Student: The target is a DUF3077 domain-containing protein from Pseudomonas, possibly just one domain of it, and the binder is a nanobody.

Target sequence: MRSECVHTQPVAFHRCNDGAHHLFNVQPDVPAHAALECACLLLDAAEELAVQATSTGSEQLGYACGYLIEMARAAMQACLEGDMGLMR

Starting nanobody: QVQLVESGGGLVQAGGSLRLSCAASGFTSRYRLVYWYRQAPGKEREWVAAIFVEFGITEYADSVKGRFTISRDNAKNTVYLQMNSLKPEDTAVYYCYVFSKGRYWGQGTQVTVSA

Predicted starting complex, target first:
């Protein structure tokens, strides 16, 4: 990718401490294509976990599915904020 | 198994328009990143545009912003590159490239823009 492509902006996610904080953050300055490729893989894994959580009744697999979706959403949001030119 | 078919290339006068198509089949993931790259004779292959198909998230190289539009037709599993206001420097072989549990290249379609 050329250096002119969109890069991520930081996006904090995963609320903790009764919603007062976020535990994780998407790193800035990752090329958007790399972040979106990661998002694709996270979503593929989340779909697999959802199937397994349902078939086994496992709450832990359900939580894991949710974490992967949260990561993918944050990665996509980080790319959208970079494209909108919010970094001046 | 996985198949990519590009079409829509051709010869057009400067200022004209073309629409390229990338029809994709055989993917097991519903999540696809589709890119267009181009390569002019004697030059390195360069990225042109991208779309995260499932969510419609798009990105463009600076050299084509405002002139090219990438889009999708989910019912046909096809991604389009609408190229308007074409310039001779847009002359190249255009390649569809897909990331979806693997990396897949099309065979390319020639676009020639005459003065």
């Amino acid at each position: 990718m050329r250096s002119e492509c969109v890069h991520t902006q930081p996006v904090a996610f995963h609320r903790c401490n009764d919603g007062a904080h976020h535990l994780f953050n998407v790193q800035p300055d990752v090329p958007a294509h790399a972040a979106l490729e990661c998002a694709c893989l996270l979503l593929d894994a989340a779909e697999e976990l959802a199937v397994q959580a349902t078939s086994t009744g496992s709450e832990q697999l359900g939580y894991a599915c949710g974490y992967l979706i949260e990561m993918a959403r944050a990665a996509m949001q980080a790319c959208l904020e970079g494209d909108m030119g919010l970094m001046r | 198994q996985v198949q990519l078919v590009e079409s829509g290339g051709g010869l057009v006068q400067a200022g004209g328009s073309l629409r390229l198509s990338c029809a994709a089949s055989g993917f097991t993931s519903r999540y696809r990143l589709v890119y267009w790259y181009r390569q002019a004779p004697g030059k390195e292959r360069e990225w042109v545009a991208a779309i995260f198909v499932e969510f419609g998230i798009t990105e463009y190289a600076d050299s084509v912003k405002g002139r090219f539009t990438i889009s999708r037709d989910n019912a046909k599993n096809t991604v389009y590159l609408q190229m308007n206001s074409l310039k001779p420097e847009d002359t190249a072989v255009y390649y569809c490239y897909v990331f979806s549990k693997g990396r897949y290249w099309g065979q390319g379609t020639q676009v020639t823009v005459s003065a």

Where is the site?

Tutor: It is mostly helical. The target offers hydrophobic Leu36, Cys40, Leu41, Leu43 and Met76, acidic Glu37, Asp44 and Glu47, and a loop carrying Cys5 and Val6. Numbering runs sequentially along each chain, with no antibody scheme. All structures and binding outcomes here are computed, not measured.

Student: The starting design is the running best. What does Tyr31Asp, in the nanobody's CDR1, do?

Tutor: It is predicted to be severely harmful. Tyr31 lies against the target's Cys40, Leu43 and Glu47 and hydrogen-bonds to Glu47, whereas the variant has no reliable placement. Aspartate probably fails both by removing the ring and by bringing negative charge to an acidic surface.

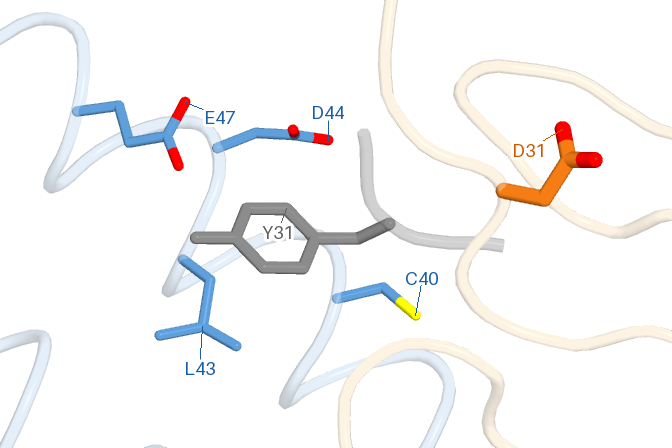
Tyr31Asp laid onto the earlier pose, with the old side chain gray, the new one orange, and target Cys40, Leu43, Asp44 and Glu47 blue. Only one of the repeated predictions is pictured each time, with dashes for its possible hydrogen bonds; the text follows the consensus of the predictions, so the two can differ.

Student: What about Tyr35Phe, also in CDR1?

Tutor: That swap is predicted to be harmful. Tyr35 rests on the target's His33 and hydrogen-bonds to Glu37. Without the hydroxyl, the pose becomes uncertain, perhaps because a wholly nonpolar ring is a poor neighbor for a charged glutamate.

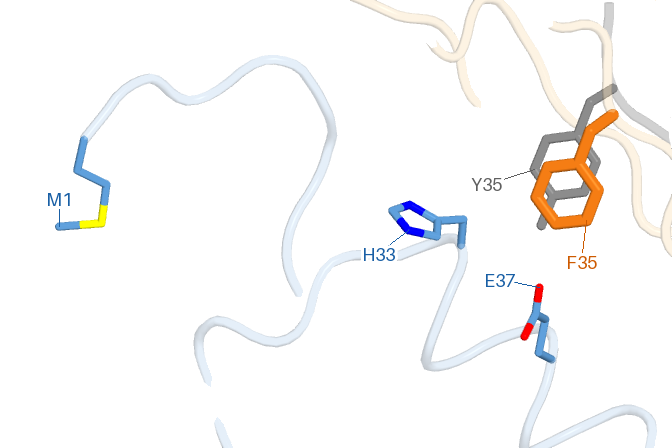
Tyr35Phe with target His33 and Glu37.

Student: And Tyr35Trp?

Tutor: Tryptophan is predicted to be very harmful, and no dependable pose emerges. Its bulkier, largely nonpolar ring may not fit where tyrosine meets the target's His33 and Glu37.

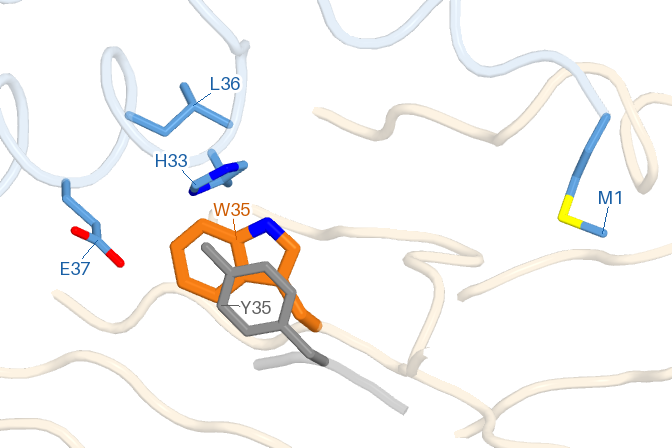
Tyr35Trp with target His33, Leu36 and Glu37.

Student: How does Ser29Gly in CDR1 fare?

Tutor: The prediction is that it is harmful. Ser29 hydrogen-bonds to the target's Asp44, and the glycine variant cannot be placed with confidence. Losing the hydroxyl could explain that, as could a more flexible loop.

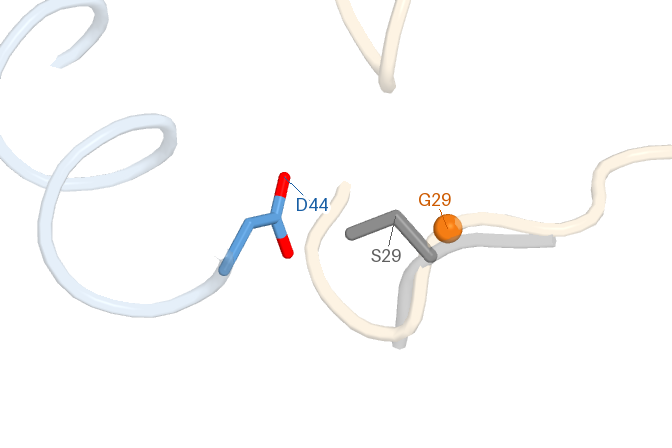
Ser29Gly with target Asp44.

Student: What happens with Phe52Arg, in CDR2?

Tutor: It is predicted to be strongly harmful. Phe52 covers the target's Leu36, Cys40 and Met76, and with arginine the docking is unreliable. The target has acidic residues elsewhere, but this patch is greasy and presumably cannot compensate for a buried charge.

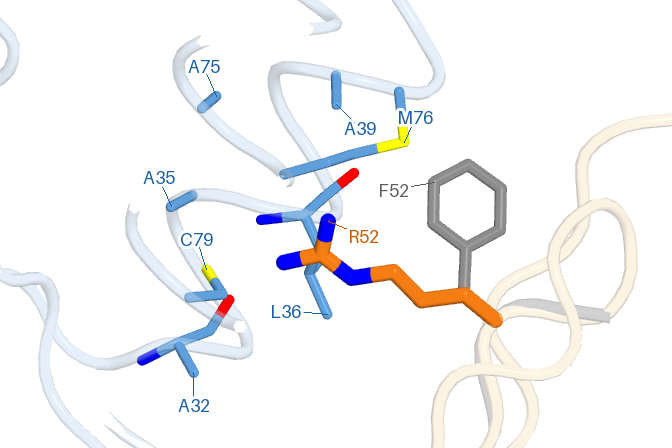
Phe52Arg laid onto the earlier pose, with target Leu36, Met76 and neighbors.

Student: Suppose Phe55Val in CDR2 comes together with Lys101Gly in CDR3.

Tutor: The pair is predicted to be highly harmful. Phe55 touches the target's Leu43 and Met76, while Lys101 lies along Asp44. Both side chains shrink, a positive charge disappears, and no trustworthy pose remains. This variant cannot tell us which swap is responsible.

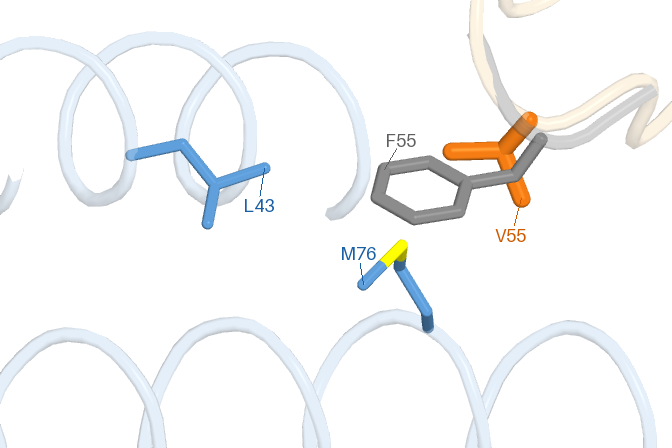
The Phe55Val swap of the pair, with target Leu43 and Met76.

Student: What about Ser29Tyr with Phe99Tyr, in CDR3?

Tutor: Together they are predicted to be very harmful, leaving the complex uncertain. Ser29 normally bonds to the target's Asp44, and Phe99 sits against Glu37, Cys40 and Leu41. Crowding at position 29 or an unwelcome hydroxyl at 99 is plausible, but the effects cannot be separated.

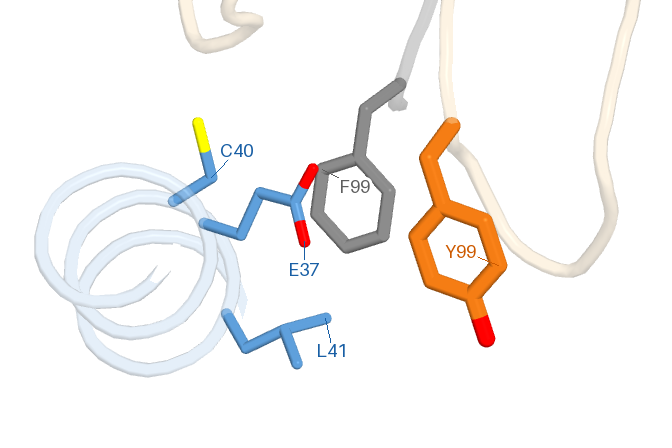
The Phe99Tyr swap laid onto the earlier pose, with target Glu37, Cys40 and Leu41.

Student: What does Tyr31Leu do?

Tutor: Leucine is predicted to be severely harmful, again without a credible pose. It is hydrophobic, but it can neither reproduce the flat ring over the target's Cys40 and Leu43 nor hydrogen-bond to Glu47. Taken with the aspartate result, this suggests the position needs tyrosine's shape, its hydroxyl or both.

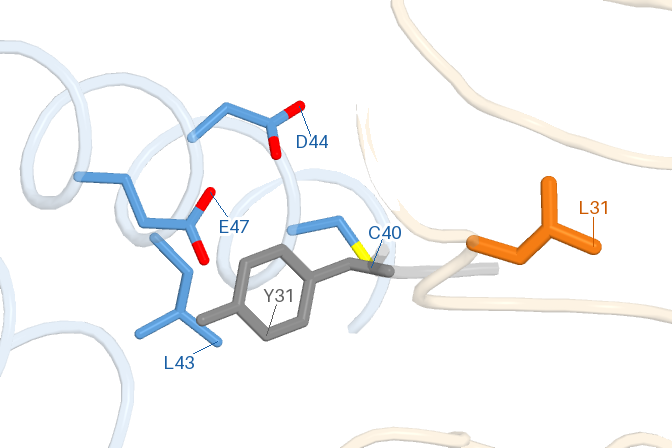
Tyr31Leu with target Cys40, Leu43, Asp44 and Glu47.

Student: And Phe99Asp?

Tutor: This one is predicted to be strongly harmful, and the nanobody has no settled position. The ring against the target's Cys40 and Leu41 gives way to a short acid that would likely repel Glu37.

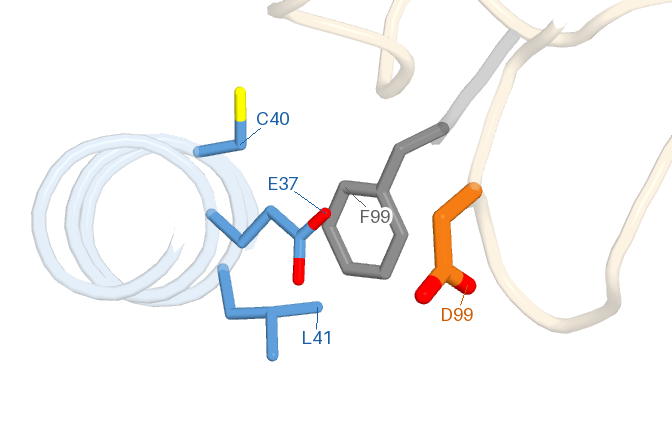
Phe99Asp laid onto the earlier pose, with target Glu37, Cys40 and Leu41.

Student: How about Phe52Lys?

Tutor: Like arginine, lysine is predicted to be very harmful and yields no reliable complex. A flexible, charged chain seems a poor substitute for a ring on the target's Leu36, Cys40 and Met76. The starting design remains the running best.

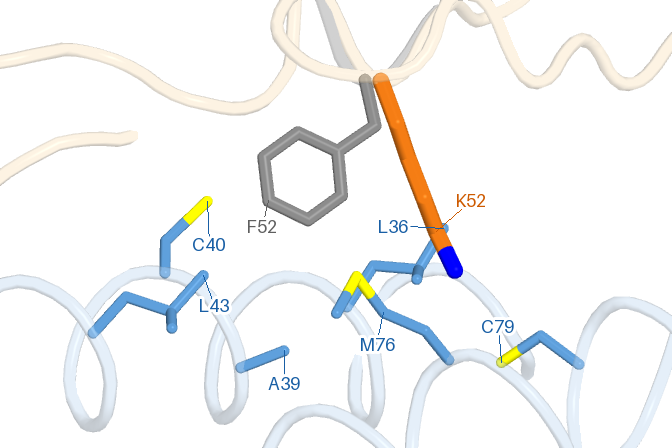
Phe52Lys with target Leu36, Cys40, Met76 and neighbors.

Student: What comes of Leu33Ile in CDR1 with Glu54Ile in CDR2?

Tutor: The pair is predicted to be helpful and becomes the running best. Ile33 meets the same target residues as Leu33, namely Leu36, Glu37 and Cys40, and position 54 has no stable contact before or after. The nanobody's Phe55 even loses touch with Leu43, and its Ile57 with Met76, so contacts do not explain the gain. Removing a negative charge near an acidic target might help, but neither swap is tested alone.

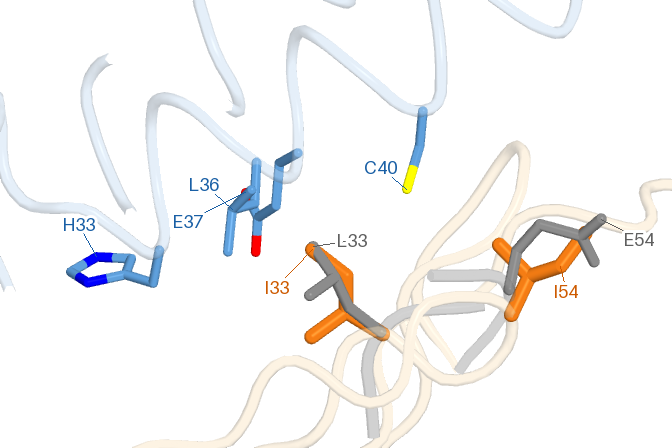
Leu33Ile and Glu54Ile, with target His33, Leu36, Glu37 and Cys40.

Student: On that background, what does Tyr35Asn do?

Tutor: It is predicted to be harmless, ranking about level, and is not carried forward. Asn35 only grazes the target's His33 and Glu37. Elsewhere, the nanobody's Trp47 gains His33 and both Phe52 and Phe55 reach Leu43, while its Glu59 loses contact with Cys5 and its hydrogen bond to the Val6 backbone. So tyrosine's bond to Glu37 appears dispensable here. A small polar residue may be easier to accommodate than a ring without a hydroxyl, though the background has also changed.

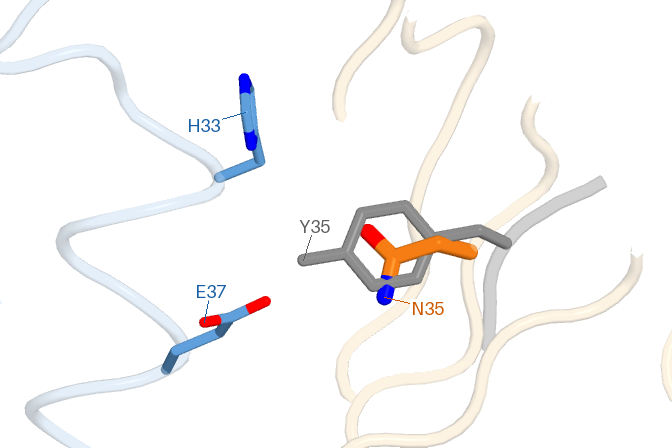
Tyr35Asn with target His33 and Glu37.

Student: And Lys101Arg?

Tutor: Arginine is predicted to be harmless, with no clear benefit. It keeps lysine's contact with the target's Asp44 and adds a salt bridge to it, while the nanobody's Phe55 regains Leu43. Either positive side chain seems to suit this acidic spot, and the running best keeps lysine.

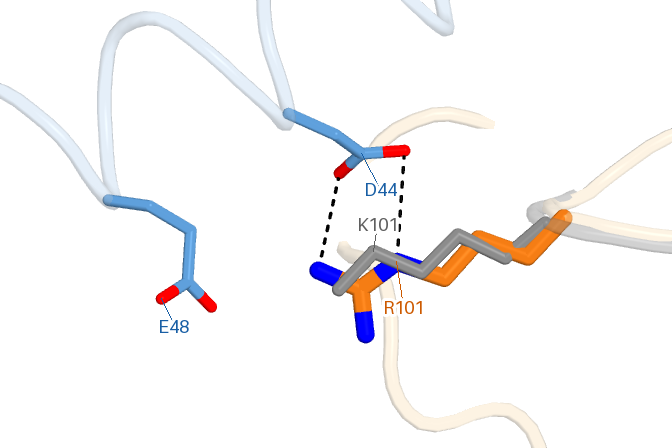
Lys101Arg with target Asp44 and Glu48.

Student: What about Ser29Asp?

Tutor: That is predicted to be severely harmful. Serine's hydrogen-bond partner is the target's Asp44, so the swap would set acid against acid. Repulsion is a likely reason that no convincing pose is found.

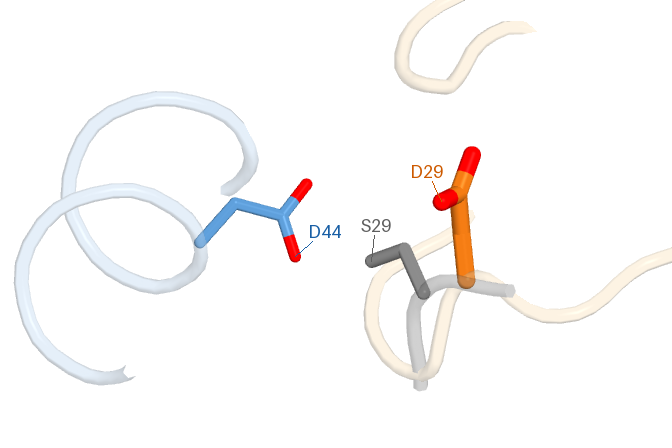
Ser29Asp with target Asp44.

Student: How does Phe52Tyr fare?

Tutor: It is predicted to be helpful, and it joins the running best. Phe52 at this stage contacts the target's Leu36 and Cys40. Tyr52 keeps Leu36 but shifts toward Ala32 and His33, while the nanobody's Phe55 picks up Leu36 and Cys40. Unlike arginine and lysine, tyrosine preserves an uncharged ring. No new hydrogen bond appears, so the benefit may come from the rearranged packing.

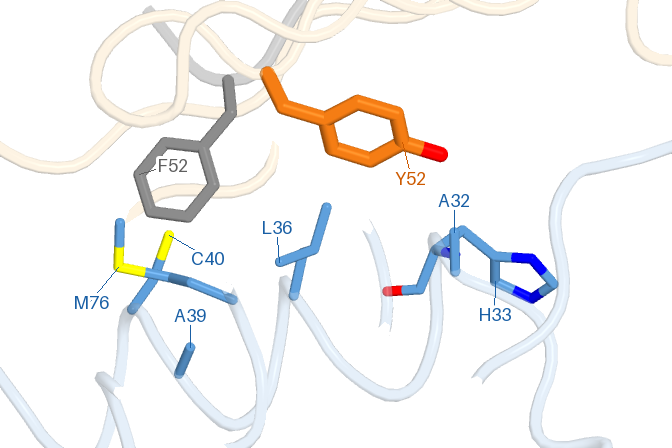
Phe52Tyr with target Ala32, His33, Leu36 and Cys40.

Student: What does Phe55Val do as a single swap?

Tutor: Here it is predicted to be helpful, and the running best takes it on. Phe55 spans the target's Leu36, Ala39, Cys40, Leu43 and Met76. Val55 keeps Leu36 and Met76, gives up the rest and reaches Leu80, while the nanobody's Ile54 now touches Met76. The smaller side chain may let CDR2 settle more comfortably. This casts suspicion on Lys101Gly in the earlier pair, but does not prove it responsible, since positions 33, 52 and 54 now differ too.

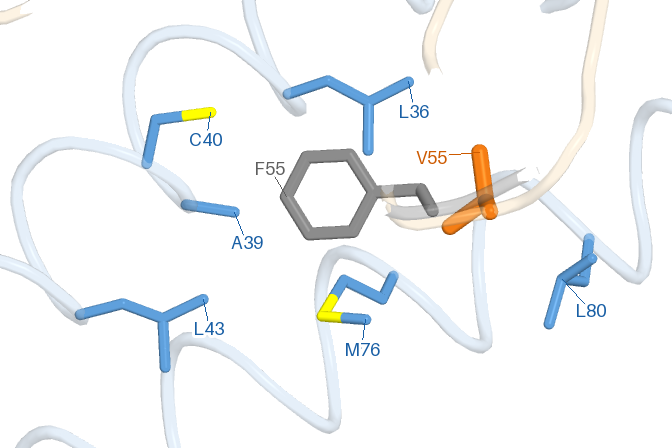
Phe55Val with target Leu36, Leu43, Met76 and Leu80.

Student: And Phe99His?

Tutor: Histidine is predicted to be very harmful, so Phe99 stays. Its ring now lies against the target's Glu37 and Leu41, and the variant has no dependable pose. Histidine is aromatic but smaller and more polar, which, together with the aspartate result, suggests a need for hydrophobic bulk.

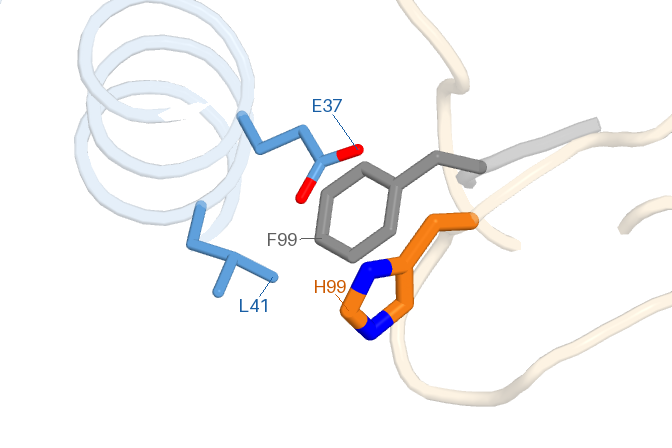
Phe99His laid onto the earlier pose, with target Glu37 and Leu41.

Student: Which design is best overall?

Tutor: The one carrying Leu33Ile, Phe52Tyr, Glu54Ile and Phe55Val. It is predicted to be far better than the start, with a confidently modelled interface.

Final sequence: QVQLVESGGGLVQAGGSLRLSCAASGFTSRYRIVYWYRQAPGKEREWVAAIYVIVGITEYADSVKGRFTISRDNAKNTVYLQMNSLKPEDTAVYYCYVFSKGRYWGQGTQVTVSA

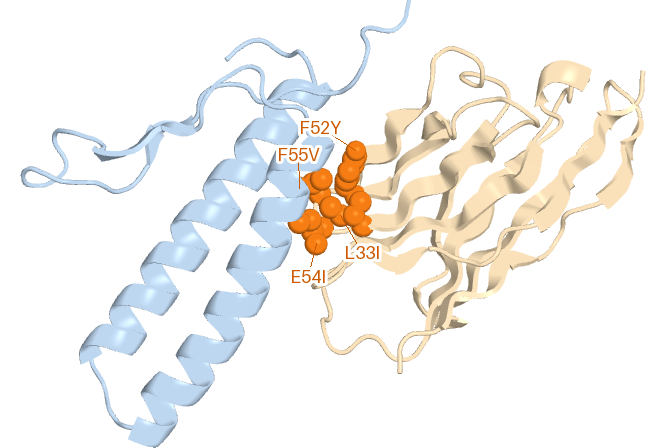
The whole final complex, with the target pale blue, the nanobody pale orange and the changed side chains as orange spheres.

Student: So what does this target want from a binder?

Tutor: The predictions favor a hydrophobic center with polar partners for the surrounding acids. In the center, the nanobody's Ile33 and Tyr52 meet the target's Leu36, its Phe99 covers Leu41, and its Ile54, Val55 and Ile57 spread across the region of Met76 and Leu80. Position 52 favors an uncharged ring, 99 a hydrophobic ring, and 55, in this setting, a compact hydrophobic side chain.

On the acidic side, the favored arrangement has Tyr31 and Arg30 engaging the target's Glu47, Ser29 bonding to Asp44, lysine or arginine at 101 beside Asp44, and Arg103 pairing with Glu37. Position 35 accepts tyrosine or asparagine. The nanobody's Trp47 and Glu59 hold the target's Cys5 loop, though, like Arg30, Ile57 and Arg103, they are never swapped.

The predictions argue against aspartate at 29, 31 or 99, positive charge at 52, glycine at 29, leucine at 31, phenylalanine or tryptophan at 35, and histidine at 99. They also favor judging each swap by its fit among its neighbors, since an added contact need not bring a gain.